The target, a DUF3168 domain-containing protein from Winkia: MRPGGTAKDLQETLARLLADAAVAEYAEQYDQLSLPPVFFNRFPPKPDTAILITVYDRLPVRNPNLEGCRVWKVQARCRARVSAAPLAEAVEDALVGDQKAPNIAHVSEPTRLPLGPDQTGRDELSLNFTIVTNH

The starting design, a 72-residue minibinder: MSLIERALQGNSGELSKEEELFVLLVMIKKKKRDLLDMIKNGTGSPEDIKKLYKSYRAIVNESIDLLKEILQ

The two are predicted to dock like this:
């Protein structure tokens, strides 16, 4: 398995794309934030505005002419104090398209699913992407 | 667990024919771009270019065959 072939590698690449687009911050540890931070496992209680990236499926491509290709199902949960829609639009604009990174051939237009308020009244919206990688 | 989280717990089995066609189409676009970049930048030998073109043609032909299967 080479770097760029794991779910963690994909999550980190997507987080870096968001940071490069000035939609989010991505770091091992967050201190003073000017943009929404990205998390991979769960939302912490704070900050109110954040993005959670989850790889929830990987489908191998068994076609011999497409060796090294994989299809991933990825969720970006966008949380915000009042409305998650602006953050979700920014995330979509930053990620969708062809060849967004060396090993990402395509990020689909996502399915948008409003999740409604959490226990503390913050808005959440899910973006569900299909992503094709090649290695 | 939200409705969306339940949907995301779907099967991690094989690609459907429609999903495989989608992957073929994505990779046709990528291989075409790679081929044209190699020619434009002069970064490949004639042998490298021929090999990539054959790969591109193979997946184009396969996408046509798969589309025929889907449409029957």
């Amino acid at each position: 398995m080479r770097p760029g072939g794991t779910a963690k590698d994909l999550q980190e690449t997507l987080a870096r794309l968001l940071a490069d687009a000035a939609v989010a911050e991505y770091a091992e540890q967050y201190d003073q934030l000017s943009l929404p931070p990205v998390f991979f496992n769960r939302f912490p209680p704070k900050p109110d505005t954040a993005i959670l990236i989850t790889v929830y499926d990987r489908l191998p491509v068994r076609n011999p002419n497409l060796e090294g290709c994989r299809v991933w199902k990825v969720q970006a949960r966008c949380r915000a104090r009042v409305s998650a829609a602006p953050l979700a639009e920014a995330v979509e604009d930053a990620l969708v398209g062809d060849q967004k990174a060396p090993n990402i051939a395509h990020v689909s237009e996502p399915t948008r699913l409003p999740l409604g308020p959490d226990q503390t009244g913050r808005d959440e919206l899910s973006l569900n992407f299909t992503i094709v990688t090649n290695h | 667990m939200s409705l969306i989280e339940r949907a995301l717990q779907g099967n991690s089995g094989e690609l459907s024919k429609e999903e495989e066609l989608f992957v073929l189409l994505v990779m046709i676009k990528k291989k075409k771009r790679d081929l044209l970049d190699m020619i434009k930048n002069g970064t490949g030998s004639p042998e490298d270019i021929k090999k990539l073109y054959k790969s591109y043609r193979a997946i184009v032909n396969e996408s046509i065959d798969l589309l025929k299967e889907i449409l029957q």

The site was a stretch of the target's beta strands and the loops beside them. The binder's first helix lay across hydrophobic target residues such as Leu66, Ala105 and Val132 and formed salt bridges with Lys73 and Asp98, while its second helix reached the target's Asn63 and Asn65. All structures and binding changes here were computed, not measured.

Trial 1 applied S12A/E19H/E62V to the starting design, the first template (the best design so far). Binder Ser12 grazed target Asp57, Glu19 paired with Lys73, and Glu62 hydrogen-bonded to Asn63 and Asn65. Under these mutations, the interface was predicted to weaken. The binder could no longer be placed reliably, perhaps because two polar anchors had gone at once.

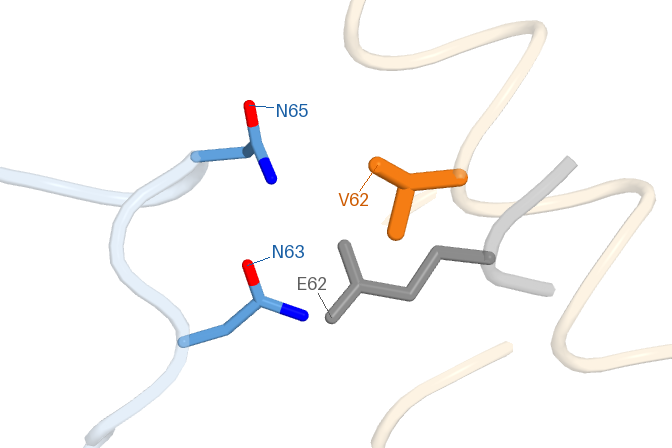
E62V beside target Asn63 and Asn65, with the old side chain gray, the new one orange and the target's residues blue. The close-ups each come from a single predicted structure, whose polar contacts are dashed; the text goes by what most predictions agree on, which may be fewer bonds.

Trial 2 made Q9N/K29R. Binder Gln9 had no lasting contact, while Lys29 formed a salt bridge with target Asp98. The binder bearing this pair outperformed the template in the prediction and took its place. Asn9 stayed free and Arg29 kept the bridge. Arginine's broad, charged tip may suit the carboxylate better, though neither mutation was tested alone.

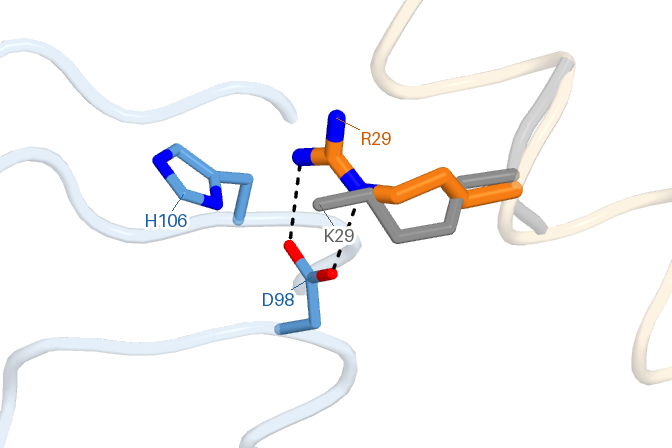
K29R with target Asp98 and His106.

Trial 3 tried E14V/K30F. In the new template, Glu14 brushed target Leu59 and Lys30 rested on Gln99. With these mutations in place, predicted binding was weaker. Phe30 reached target Ala105 and Asn134, but Val14 held nothing, and binder Leu15 and Ile59 let go of target Val71 and Asn65. Those losses may have outweighed the ring's new packing.

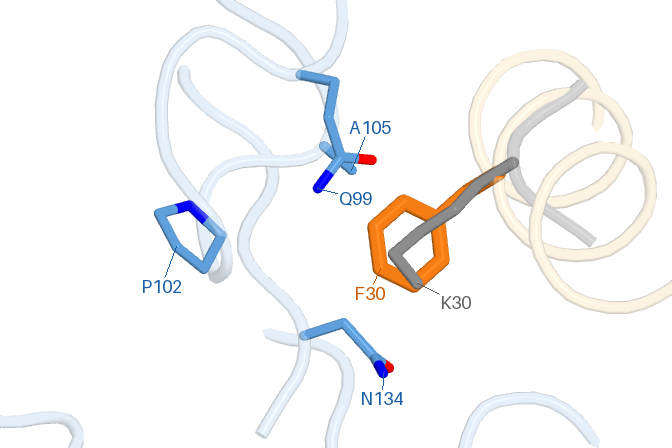
K30F among target Gln99, Pro102, Ala105 and Asn134.

Trial 4 combined E5P/V26A/K30F. Binder Glu5 had no regular partner, Val26 sat against target Ala105, His106 and Val132, and Lys30 against Gln99. The short version: better predicted binding, and all three mutations were carried forward. Pro5 met target Tyr56, Ala26 kept His106 and Val132, and Phe30 covered Gln99, Ala105 and Asn134. Binder Phe22 also gained target Ser108 and Thr130. Shrinking residue 26 may have made room for the ring one helical turn away, or proline may have steadied the N-terminal loop.

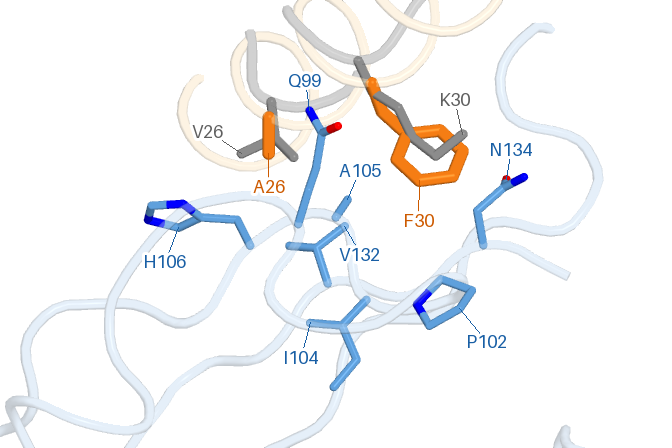
K30F and V26A with target residues including Gln99, Ala105, His106, Val132 and Asn134.

Trial 5 introduced M27V/K40E/Y56R. Binder Met27 nestled among target Leu66, Cys69, Val132 and Asn134, while the binder's Lys40 and Tyr56 made no consistent contact. What followed for modelled binding was impairment. Val27 reached only Leu66, and the other two positions remained unengaged. Valine was probably too short for the space methionine had filled.

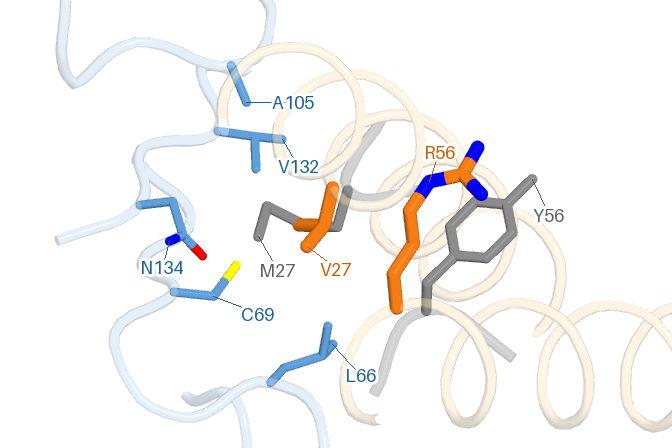
M27V and Y56R with target Leu66, Cys69, Val132 and Asn134.

Trial 6 made L3F/M27V. Besides replacing Met27 in that same cluster, it changed binder Leu3, which lay against target Leu115 and made a backbone hydrogen bond to Gln75. Predicted binding afterward: sharply reduced. Val27 again touched only Leu66, and Phe3 found no stable hold. The larger drop suggests that releasing the N-terminal loop added to the cost.

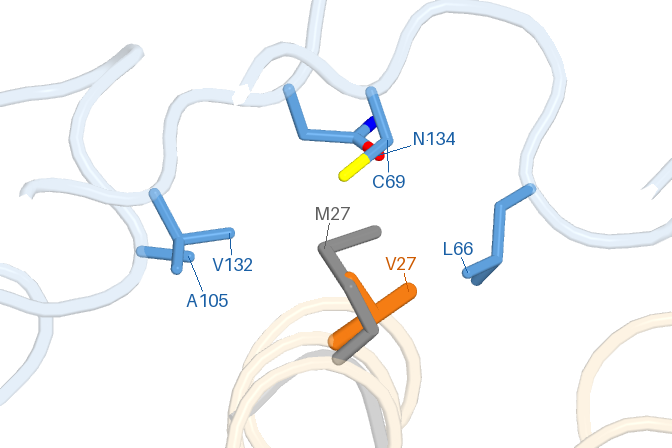
M27V facing target Leu66, Cys69, Val132 and Asn134.

Trial 7 tested E19R/M27Q, replacing the binder's partner for target Lys73 and the methionine between target Leu66 and Asn134. Under this pair, the computed interface became much weaker. Arg19 leaned on target Leu59 but brought a positive charge close to Lys73. Gln27 kept methionine's neighbors and hydrogen-bonded to Asn134. Charge repulsion and a polar amide in a largely hydrophobic spot were both plausible causes.

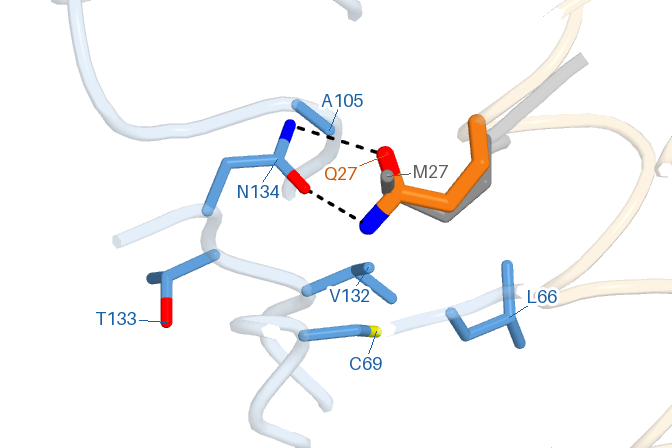
M27Q amid target Leu66, Cys69, Val132 and Asn134.

Trial 8 brought M27V/K32G/E62S. Binder Met27 filled its usual cluster, Lys32 had no settled contact, and Glu62 bonded to target Asn63 and Asn65. This binder was predicted to underperform the template. Val27 retained only target Leu66 and Ser62 only Asn65, although binder Glu20 picked up Asn63. Lost packing at position 27 was again a likely contributor.

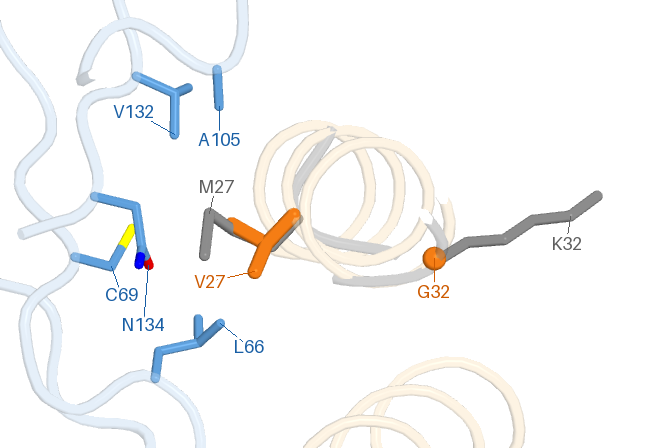
M27V and K32G with target Leu66, Cys69, Val132 and Asn134.

Trial 9 made V23I/R33M. Binder Val23 pressed on target Val71 and Val132, and Arg33 both lay against Gln99 and hydrogen-bonded to it. With the two mutations in place, modelled binding was far weaker than the template's. Ile23 kept the same partners, while Met33 touched Gln99 without the hydrogen bond. That bond may have mattered, though crowding by isoleucine could not be excluded.

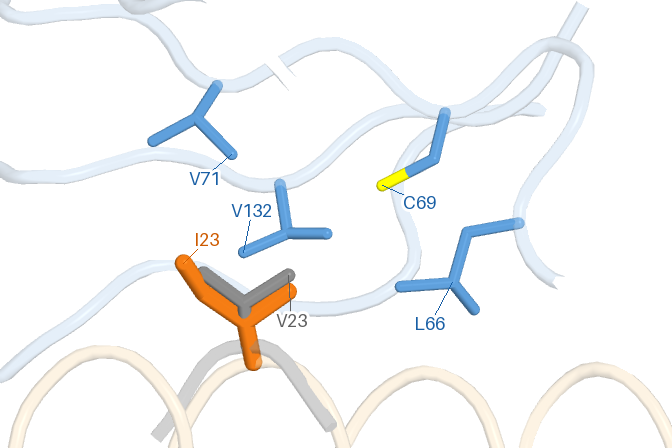
V23I near target Leu66, Cys69, Val71 and Val132.

Trial 10 tried F22T/V23I. Binder Phe22 spanned target His106, Ser108, Thr130 and Val132, next to Val23 on Val71 and Val132. In short, the prediction was little change, and the template stayed. Thr22 kept only His106 and the binder shifted, losing its bridge to target Lys73 while its Arg33 gained a bond to the backbone of target Pro102. Gains may have offset losses. Isoleucine's acceptance here pointed toward R33M as the previous trial's problem, although the shift blurred the comparison.

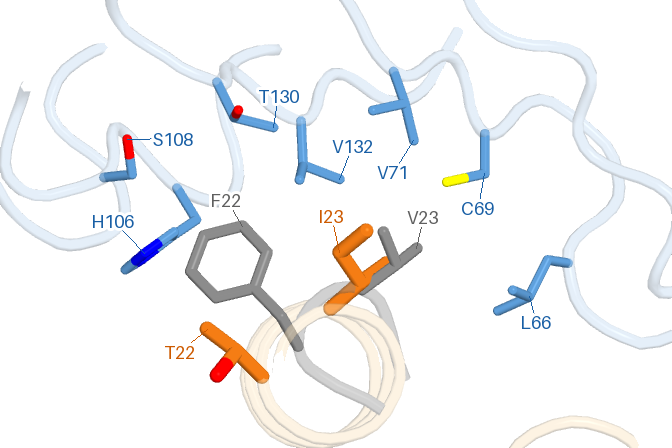
F22T and V23I with target Val71, His106, Ser108, Thr130 and Val132.

Trial 11 changed the binder by R29M/K31R. Its Arg29 formed the salt bridge with target Asp98, and Lys31 skimmed Asn65. The computed consequence was impaired binding. Met29 still touched Asp98 and made a backbone hydrogen bond to Gln99, Arg31 bonded to the backbone of Asn65, and the binder moved on the site. The new bonds apparently did not repay the lost charge pair.

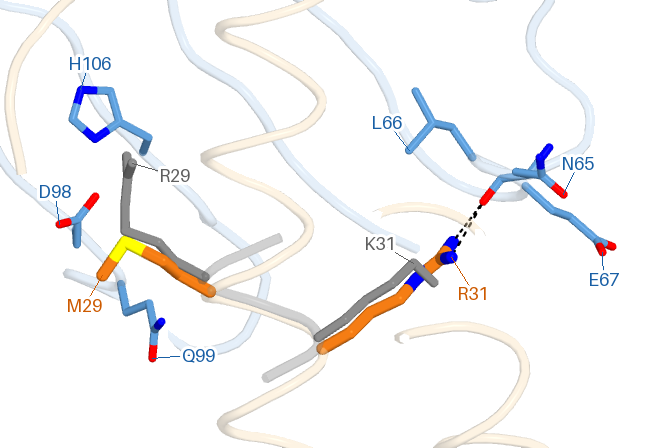
R29M and K31R with target Asn65, Asp98 and Gln99.

Trial 12 tested G10S/K32G/E62S. Of these binder residues only Glu62 held the target, through Asn63 and Asn65. Predicted binding afterward: essentially unchanged, so the mutations were not kept. Ser10 and Gly32 stayed free, Ser62 held Asn65, and binder Glu20 again took over Asn63, perhaps compensating. Since K32G/E62S was tolerated here, M27V was the likely liability in trial 8.

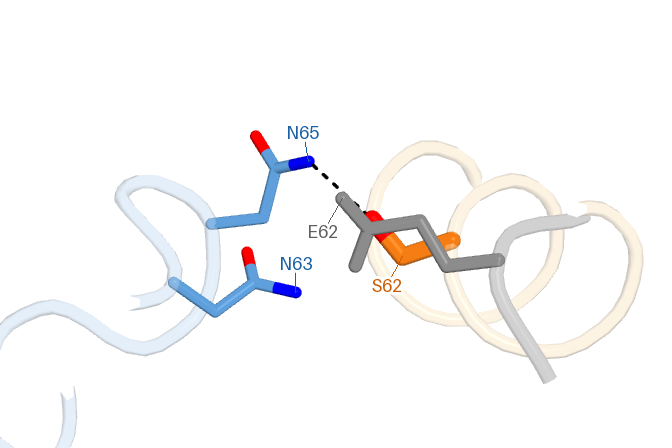
E62S beside target Asn63 and Asn65.

Trial 13 made L3M/R29L, where binder Leu3 had engaged target Gln75 and Leu115, and Arg29 had paired with Asp98. Under these mutations, the interface was expected to become weaker. Met3 had no persistent contact, and Leu29 only grazed Asp98 and Gln99. Either loss could explain the result, and leucine has no charge to offer an aspartate.

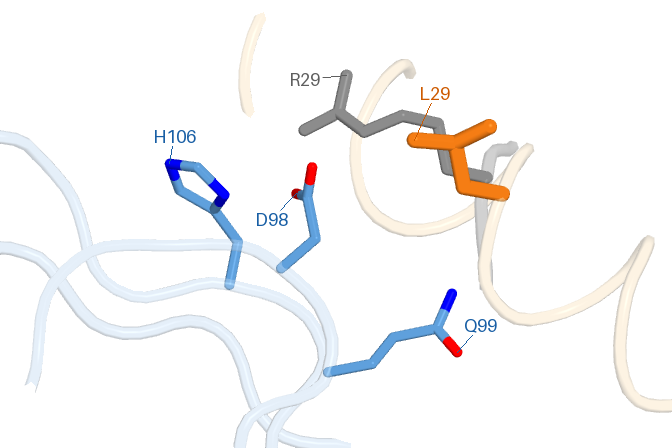
R29L near target Asp98, Gln99 and His106.

Trial 14 combined S12L/F22H/R29F. Binder Ser12 brushed target Asp57 and Leu59, Phe22 covered the patch around His106 and Val132, and Arg29 bridged to Asp98. The resulting binder fell far short of the template in the prediction. It shifted position, with Leu12 just reaching target Tyr56 and Lys73, His22 disengaged and Phe29 skimming Gln99. A new salt bridge from binder Lys51 to target Glu67 seemingly could not replace both the aromatic packing and the Asp98 pairing.

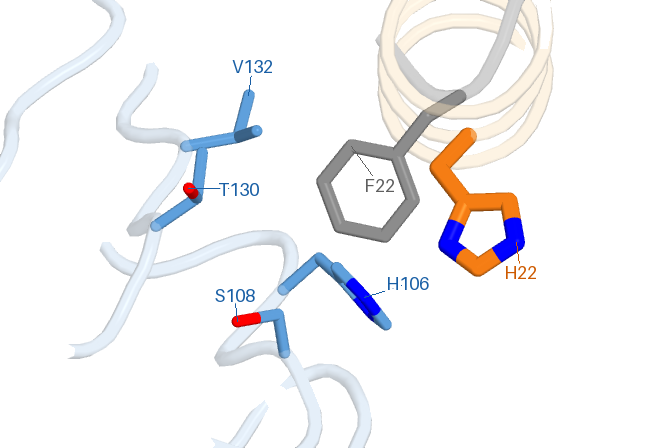
F22H with target His106, Ser108, Thr130 and Val132.

Trial 15 introduced M27H/F30R/A58Q. Binder Met27 and Phe30 together covered target residues including Leu66, Ala105, Val132 and Asn134, while Ala58 lightly touched Asn65. With these mutations in place, predicted binding was much weaker. No dependable bound arrangement emerged, plausibly because polar side chains had replaced two central hydrophobic ones.

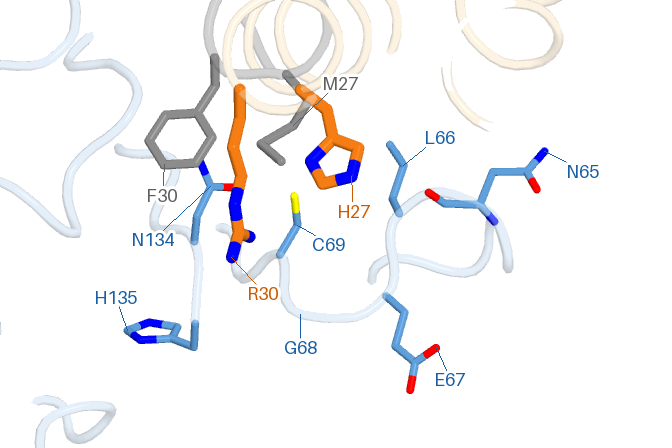
M27H and F30R with target residues including Leu66, Cys69 and Asn134.

Trial 16 made L8E/N11Y in the binder's N-terminal loop, where Leu8 rested on target Tyr56 and Asp57, and Asn11 grazed Asp57. The short version: no change expected in binding, and no new template. Glu8 lost hold, but Tyr11 settled against target Tyr56, Asp57 and Lys73. The ring may simply have taken over leucine's job.

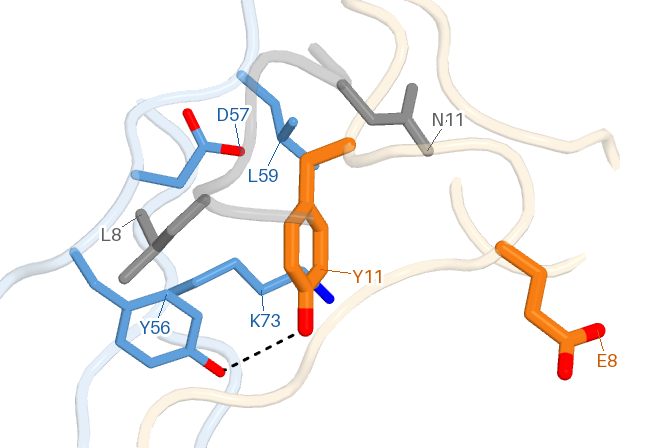
N11Y and L8E near target Tyr56, Asp57, Leu59 and Lys73, with the old binder laid onto the new pose.

Trial 17 tried L8V/E14K, altering that same leucine on target Tyr56 and Asp57 along with binder Glu14, which in this template bridged to target Arg62. What followed was no net effect on computed binding, and the template stood. Neither new residue kept a firm contact, although binder Pro5 gained target Asn128 and Ser55 bonded to the backbone of Asn65. The old contacts seemed either minor or easily replaced.

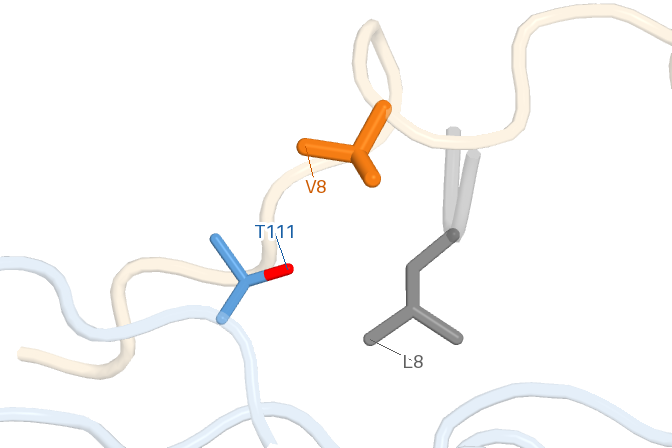
L8V with target Thr111, the old binder overlaid on the new pose.

Trial 18 tested M1E/L8R. Binder Met1 had no fixed partner, and Leu8 lay on target Tyr56 and Asp57. Modelled binding afterward: about the same, leaving the template in place. Neither Glu1 nor Arg8 engaged the target and nothing was gained elsewhere, suggesting that Leu8 contributed little.

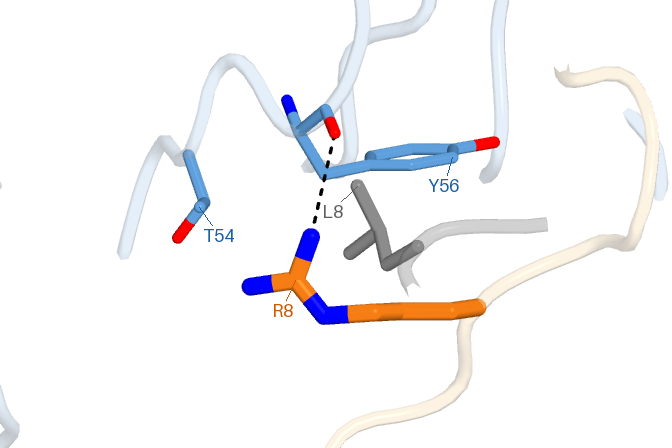
L8R near target Thr54 and Tyr56, with the old binder superimposed on the new pose.

Trial 19 made P5F/R29T, replacing the binder's proline on target Tyr56 and its arginine on Asp98. Under this pair, the predicted interface became far weaker. Phe5 found no lasting contact, and Thr29 made a backbone hydrogen bond to target Gln99 in place of the salt bridge. Binder Glu19 also lost target Lys73. A looser loop and two missing charge pairs probably added up.

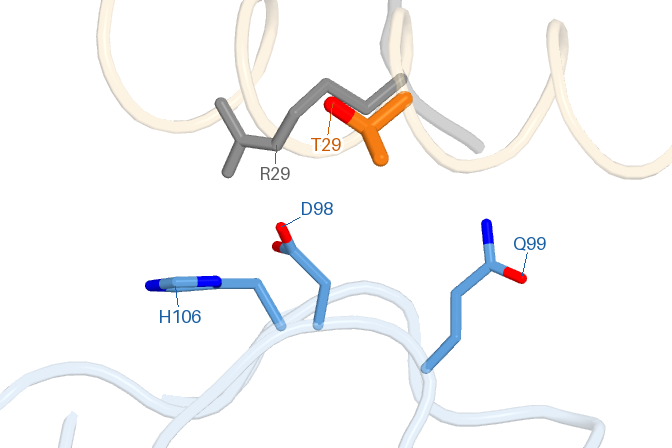
R29T beside target Asp98, Gln99 and His106.

The best design overall was the template from trial 4, which carried E5P/Q9N/V26A/K29R/K30F and was predicted to bind far better than the start, with a confidently modelled interface.

Its sequence: MSLIPRALNGNSGELSKEEELFVLLAMIRFKKRDLLDMIKNGTGSPEDIKKLYKSYRAIVNESIDLLKEILQ

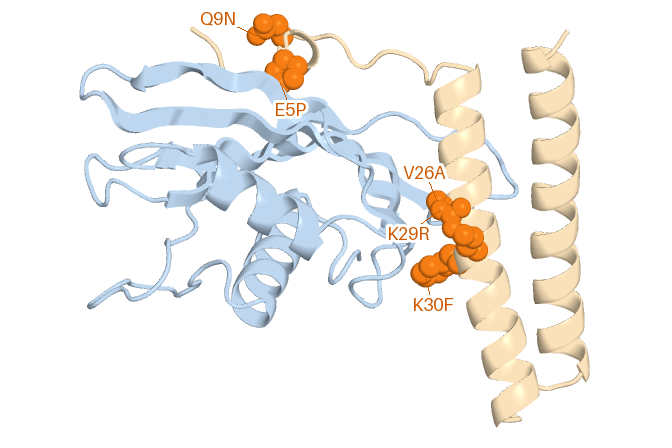
The final complex, with the target pale blue, the binder pale orange and the side chains that differ from the start as orange spheres.

For this target, the predictions favored a hydrophobic face on the binder's first helix. At its center was a long, flexible Met27, reaching target Leu66, Cys69, Val132 and Asn134, and every design with a shorter or more polar residue there fared worse. Around it lay Phe22, Val23, a small Ala26 and an aromatic Phe30. That last ring was part of a gain only alongside Ala26 and Pro5, while Phe22 could be traded for threonine in one shifted arrangement.

At the rim, the predictions favored matched polar partners: Arg29 for target Asp98, Arg33 for Gln99 and, less certainly, Glu19 for Lys73. In the binder's loop, Leu3 and Pro5 looked worth keeping, whereas position 8 accepted varied side chains, and position 62 on the second helix tolerated serine. Because mutations always came in groups, these assignments remain inferences. The choices to avoid, by the same predictions, were an uncharged residue at 29, a positive charge facing target Lys73, and anything short or polar at 27.